The target is a DUF6124 family protein from an unclassified Pseudomonas.

Target sequence, possibly a single domain: MIDKLIPDPPHTFEETLLRLFDLLRSAAAVIYESGDQLEGSRRDLPFAAMYLVDMAKALVNELLSRIHENRTASLLSNT

Starting binder: SNHTGPSAAELRAMKAAVLRRSEEEGYPPREVAAYRAAVDLLSELMVLEERLDAAERRIEFLRRGGPA

This is the structural model for those sequences.
């Protein structure tokens, strides 16, 4: 049926989201250590960055949930 | 609603403001890089969200108007 070169699954939308989640986890570790080394108002930047990372992680989880719903529907319609 | 994230324009403004402030106040380069990475990652996710929205609209269109 599919006789062309099979594309690697790593380029799926879901796999991109999982990669971004791993990057966000690494970024959080760096940001936490950066903020720990600063004091007073100098912590404002790492706090803001951690806030952004938390929002991004929440968005990844939302998109993954939506993809799993659509993936089931897509598989059924492709058959 | 739980949709409280910044818009793309707000993210661009935050990134520009951070770059300006970091040069004026001498933030450590790792901290500036970490903030920029967070902004860039969130920006990329917003692009992916737009693509998923478009795909979902197409799927919905096919489900409702596709039967022949």
């Amino acid at each position: 049926m599919i006789d062309k070169l099979i594309p690697d699954p790593p380029h799926t939308f879901e796999e991109t989201l999982l990669r971004l989640f791993d990057l966000l986890r690494s970024a959080a570790a760096v940001i936490y250590e950066s903020g720990d080394q600063l004091e007073g108002s100098r912590r404002d930047l790492p706090f803001a960055a951690m806030y952004l990372v938390d929002m991004a992680k929440a968005l990844v989880n939302e998109l993954l949930s939506r993809i799993h719903e659509n993936r089931t529907a897509s598989l059924l319609s492709n058959t | 609603s739980n949709h409280t994230g910044p818009s793309a324009a707000e993210l661009r403004a935050m990134k520009a403001a951070v770059l300006r402030r970091s040069e004026e106040e001498g933030y450590p380069p790792r901290e500036v890089a970490a903030y920029r990475a967070a902004v860039d990652l969130l920006s990329e996710l917003m692009v992916l969200e737009e693509r998923l929205d478009a795909a979902e609209r197409r799927i919905e269109f096919l489900r409702r108007g596709g039967p022949a």

Every structure and outcome here reflects how a prediction model sees the interface, and none comes from the lab.

The first mutant is E44G, in the binder's second helix, where the glutamate lies against target L20. It is predicted to be a far weaker hit than the starting design, which remains the incumbent. The model finds no dependable pose. Glycine offers L20 no side chain and probably also destabilizes the helix.

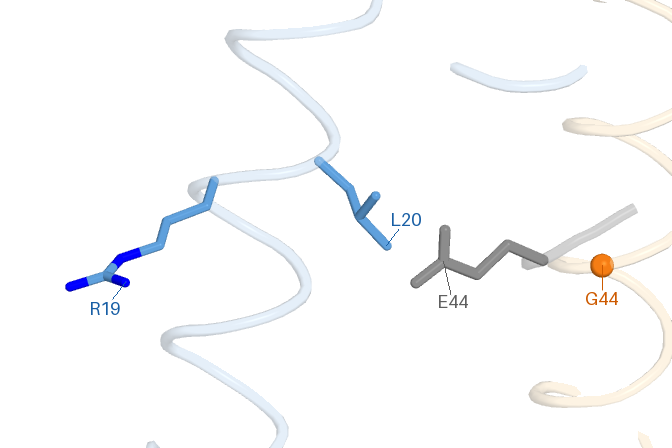
E44G near target R19 and L20, with the old side chain gray, the new one orange and target residues blue. The close-ups each come from a single predicted structure, whose polar contacts are dashed; the text counts only contacts that most of the models share.

K15Q replaces a lysine in the binder's first helix that has no lasting contact with the target. This mutant is expected to bind far more strongly, and it becomes the incumbent. The glutamine only grazes target L52, while binder V18 gains contact with target A48. Removing a charge beside this nonpolar patch may let the helix settle, though such modest changes hardly explain the size of the gain.

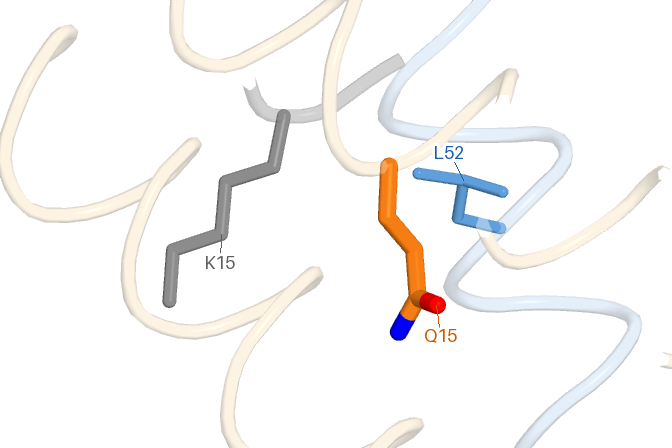
K15Q beside target L52.

L45Q alters a second-helix leucine of the binder that nestles among target L20, A56, L59 and V60. The predicted consequence is greatly weakened binding, and the incumbent stays. No reliable pose emerges, probably because an amide buried among these nonpolar residues lacks hydrogen-bond partners.

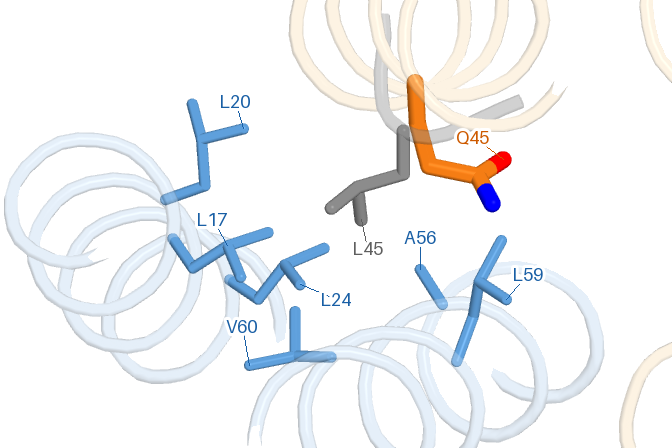
L45Q laid onto the earlier design's pose, with target L17, L20, L24, A56, L59 and V60.

Binder L42, one turn earlier, rests on target L52 and A56. The substitution L42E is predicted to make the binder far inferior to the incumbent. The model cannot place this mutant with confidence. The likely cost is stripping water from a carboxylate that finds no countercharge in the patch.

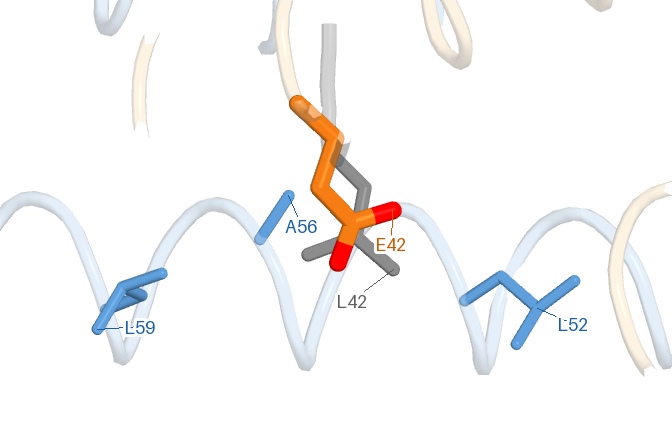
L42E with target L52, A56 and L59.

E56Q neutralizes a glutamate, late in the binder's second helix, that forms a salt bridge with target R66 and a hydrogen bond with target N70. It is likely a setback. The glutamine only brushes both partners, and binder E44 loses target L20, although binder Q15 now sits against target L52. Since the two side chains are similar in size, the negative charge appears to be what matters.

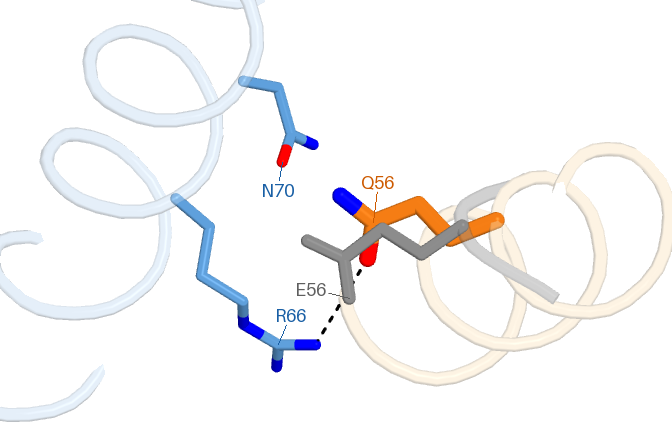
E56Q with target R66 and N70.

E44V returns to the binder glutamate that lies on target L20. Should it be adopted, the target is expected to be held far more weakly, so the incumbent stands. Valine scarcely reaches L20. Both it and glycine are shorter than glutamate and less suited to helices, which suggests that this position needs reach and helical preference more than hydrophobicity.

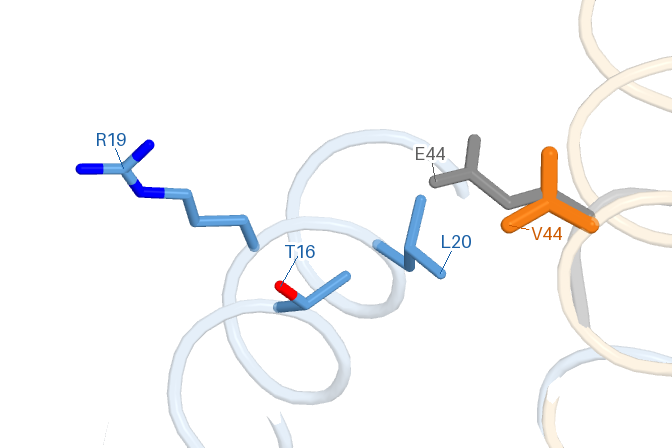
E44V with target T16, R19 and L20.

L41F changes a second-helix leucine of the binder that contacts target L23 and L24. The mutant is predicted to be a much weaker hit than the incumbent. The ring keeps L24 but loses L23. Binder Y27, R30 and L42 also lose target L38, V30 and L52, respectively, while binder L52 gains target F13. The bulkier ring seems to shift the binder out of its fit.

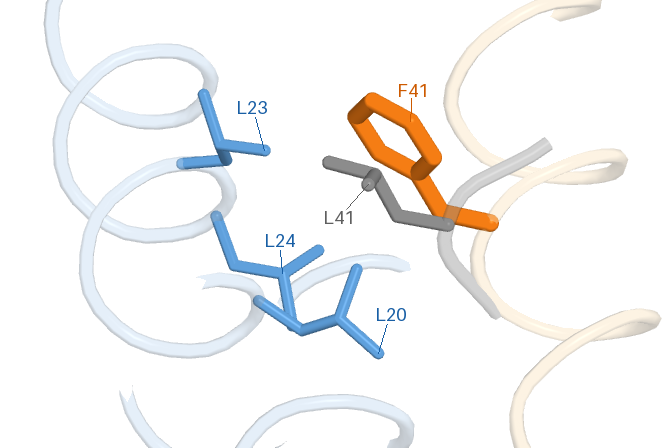
L41F with target L20, L23 and L24.

Further along that helix, binder L48 leans on target F13. The L48Y mutant is expected to bind much more weakly than the incumbent. Yet the tyrosine touches target F13, T16 and L20, and binder L52 also gains F13. These contacts do not explain the loss, though crowding or a partly buried hydroxyl might.

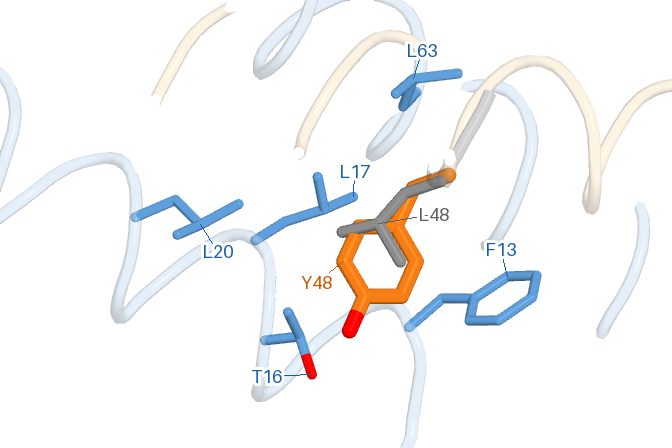
L48Y with target F13, T16, L17, L20 and L63.

Y35F removes the hydroxyl from a second-helix tyrosine of the binder, which sits against target I31, L45, P46 and A49 and hydrogen-bonds to target S34. The computed consequence is strengthened binding, and this mutant becomes the incumbent, carrying K15Q with it. Phenylalanine gives up the hydrogen bond but keeps all the nonpolar contacts, while binder Q15 and L52 gain contact with target L52 and F13, respectively. In so greasy a pocket, the hydroxyl may cost more to bury than its bond repays.

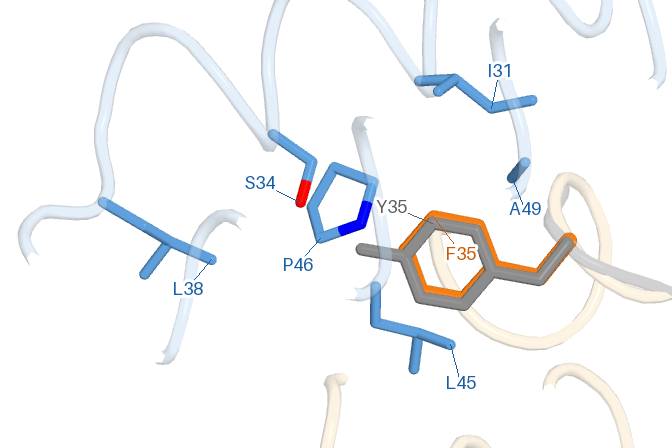
Y35F with target I31, S34, L38, L45, P46 and A49.

Binder E31, near the start of the second helix, touches and hydrogen-bonds to target S34. E31M presumably leaves the binder on par with the incumbent, and it is not carried forward. Methionine spreads over target I31, S34, L38 and P46. Target R42 also gains a backbone hydrogen bond with binder E25 and contact with binder Y27. The added packing may simply offset the lost bond to S34.

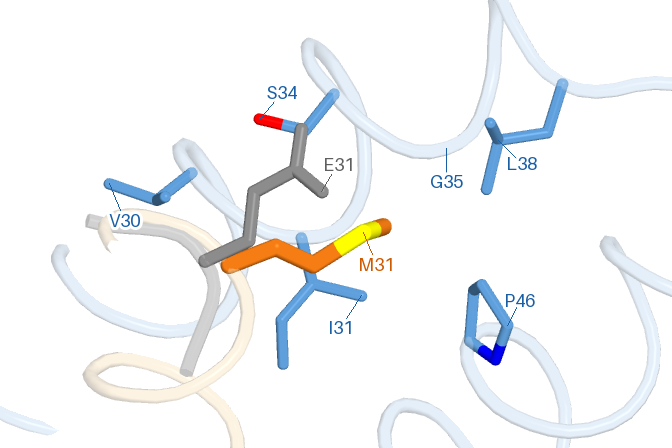
E31M with target V30, I31, S34, L38 and P46.

P67S lies in the binder's C-terminal tail, where the proline makes no consistent target contact. It is likely a wash, and the incumbent is kept. Serine makes no steady contact either, so the position appears to lie outside the interface.

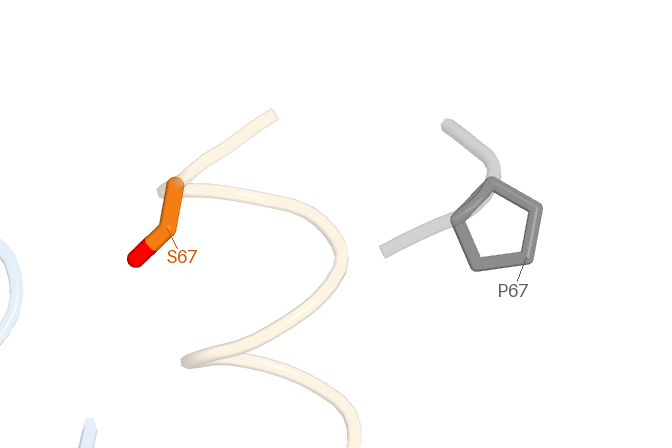
P67S with the old binder laid onto the new pose and no target residue close enough to draw.

In the binder's N-terminal loop, T4 only skims target M55. Should T4I be adopted, the target is expected to be held about equally tightly, so the incumbent remains. Isoleucine finds no lasting contact, perhaps because the loop is too mobile to exploit a more hydrophobic side chain.

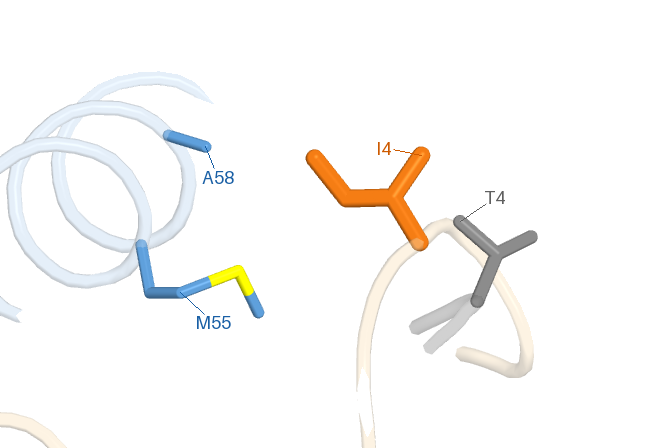
T4I near target M55 and A58.

R63E reverses a charge at the end of the binder's second helix, where the arginine grazes target S74. The mutant is predicted to be a comparable hit to the incumbent and is set aside. Glutamate has no steady target partner. Tolerance of either charge suggests that this position mostly faces solvent.

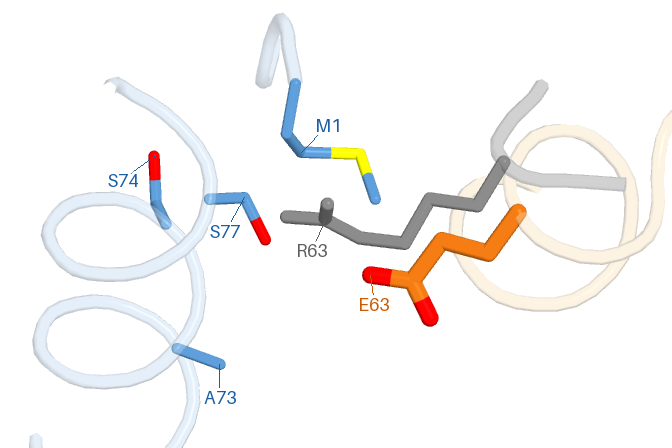
R63E with target M1, A73, S74 and S77.

L42I swaps in an isomer of the binder leucine that rests on target L52 and A56. The mutant is predicted to bind more weakly than the incumbent. Isoleucine keeps both contacts, but first-helix residues L11, Q15 and V18 of the binder lose target M55, L52 and A48, respectively. Binder E25 and Y27 gain contacts with target R42, and binder L48 with target T16, without making up the difference. Branching next to the backbone may displace the first helix. Together with L42E, this suggests that both leucine's shape and its nonpolar character matter.

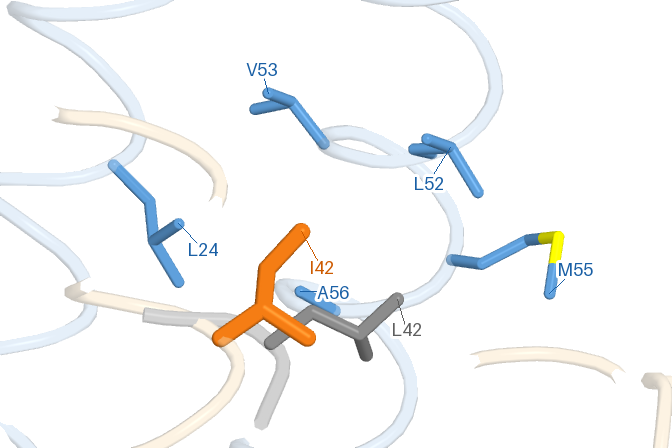
L42I with target L24, L52, V53, M55 and A56.

V18M lengthens a first-helix valine of the binder that fits against target L45, A48 and L52. The modelled consequence is sharply weakened binding, and the incumbent holds. Methionine contacts target D44 and L45 instead. Binder R21 gains a salt bridge with D44 and binder L11 moves from target M55 to L52, while binder M14 and Q15 lose target Y51 and L52. The longer side chain probably levers the helix out of its seat.

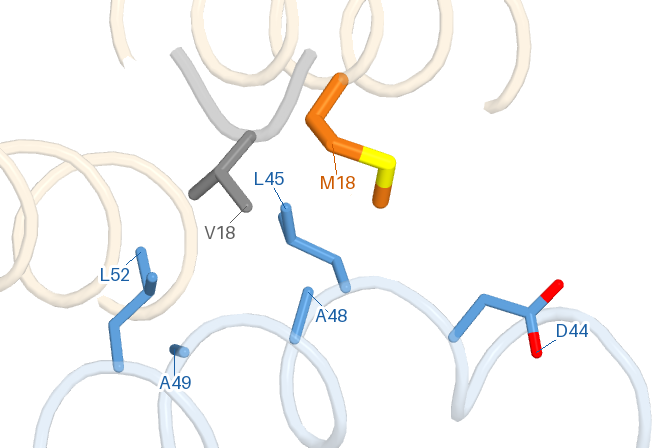
V18M with target D44, L45, A48, A49 and L52.

Binder P6, in the N-terminal loop, lightly touches target Y51. P6W presumably makes the binder markedly inferior to the incumbent. Tryptophan lies on target M55 and binder E25 gains a backbone hydrogen bond with target R42, but binder V18 loses target A48. These shifts explain little of the drop, although proline may help shape the lead-in to the first helix.

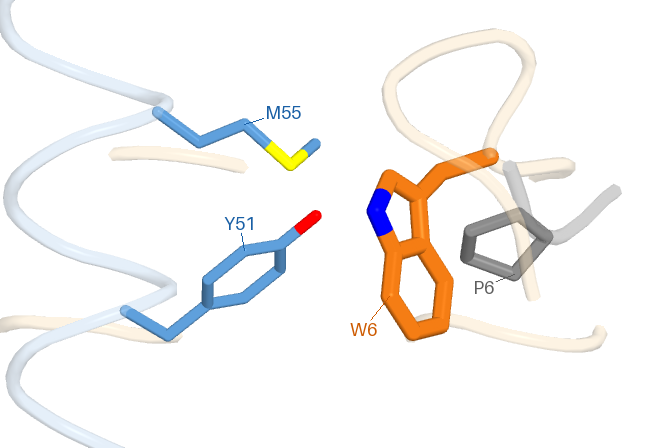
P6W with the old binder laid onto the new pose, showing target Y51 and M55.

L11H replaces a first-helix leucine of the binder that covers target M55. It is likely a major setback, and the incumbent is retained. Histidine still touches M55, so lost contact is not the explanation. Its polar ring is probably a poorer partner for methionine.

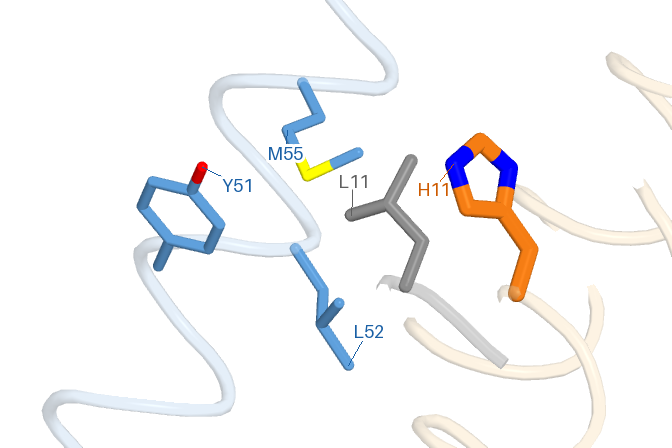
L11H with target Y51, L52 and M55.

The best design overall is K15Q/Y35F, which has a confidently modelled interface and is predicted to bind far better than the starting binder.

Final binder: SNHTGPSAAELRAMQAAVLRRSEEEGYPPREVAAFRAAVDLLSELMVLEERLDAAERRIEFLRRGGPA

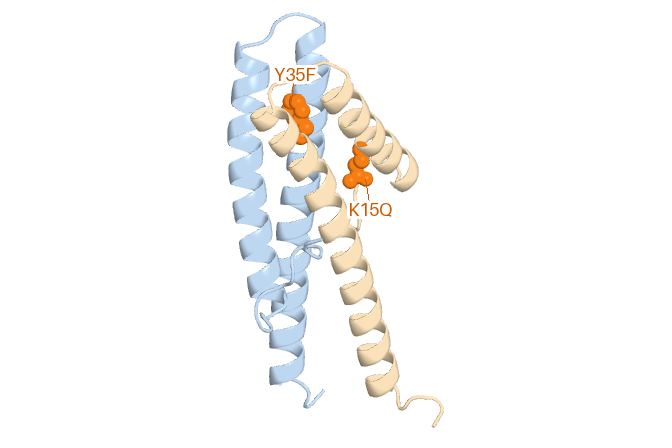
The whole final complex, with the target pale blue, the binder pale orange and the K15Q/Y35F side chains as orange spheres.

The predictions favor a binder that covers this target's hydrophobic helical surface with closely fitted nonpolar side chains. On the binder's second helix, that means leucines at 41, 42, 45 and 48, facing target F13, L20, L23, L24, L52, A56, L59 and V60. It also means phenylalanine at binder 35, against target I31, L45, P46 and A49. On the first helix, they favor leucine at 11 for target M55, neutral glutamine over lysine at 15, and a compact valine at 18 for target L45, A48 and L52.

Among the binder's charged residues, the predictions favor keeping E44, which reaches target L20, and E56, which pairs with target R66 and N70. Binder D53 also forms a salt bridge with R66 but is untested. Binder positions 4, 31, 63 and 67 tolerate the substitutions tried, without predicted gain. The changes to avoid are polar groups in the hydrophobic core, short or helix-weakening residues at 44, isoleucine at 42, and bulkier residues at 6, 18, 41 or 48, even when they add contacts.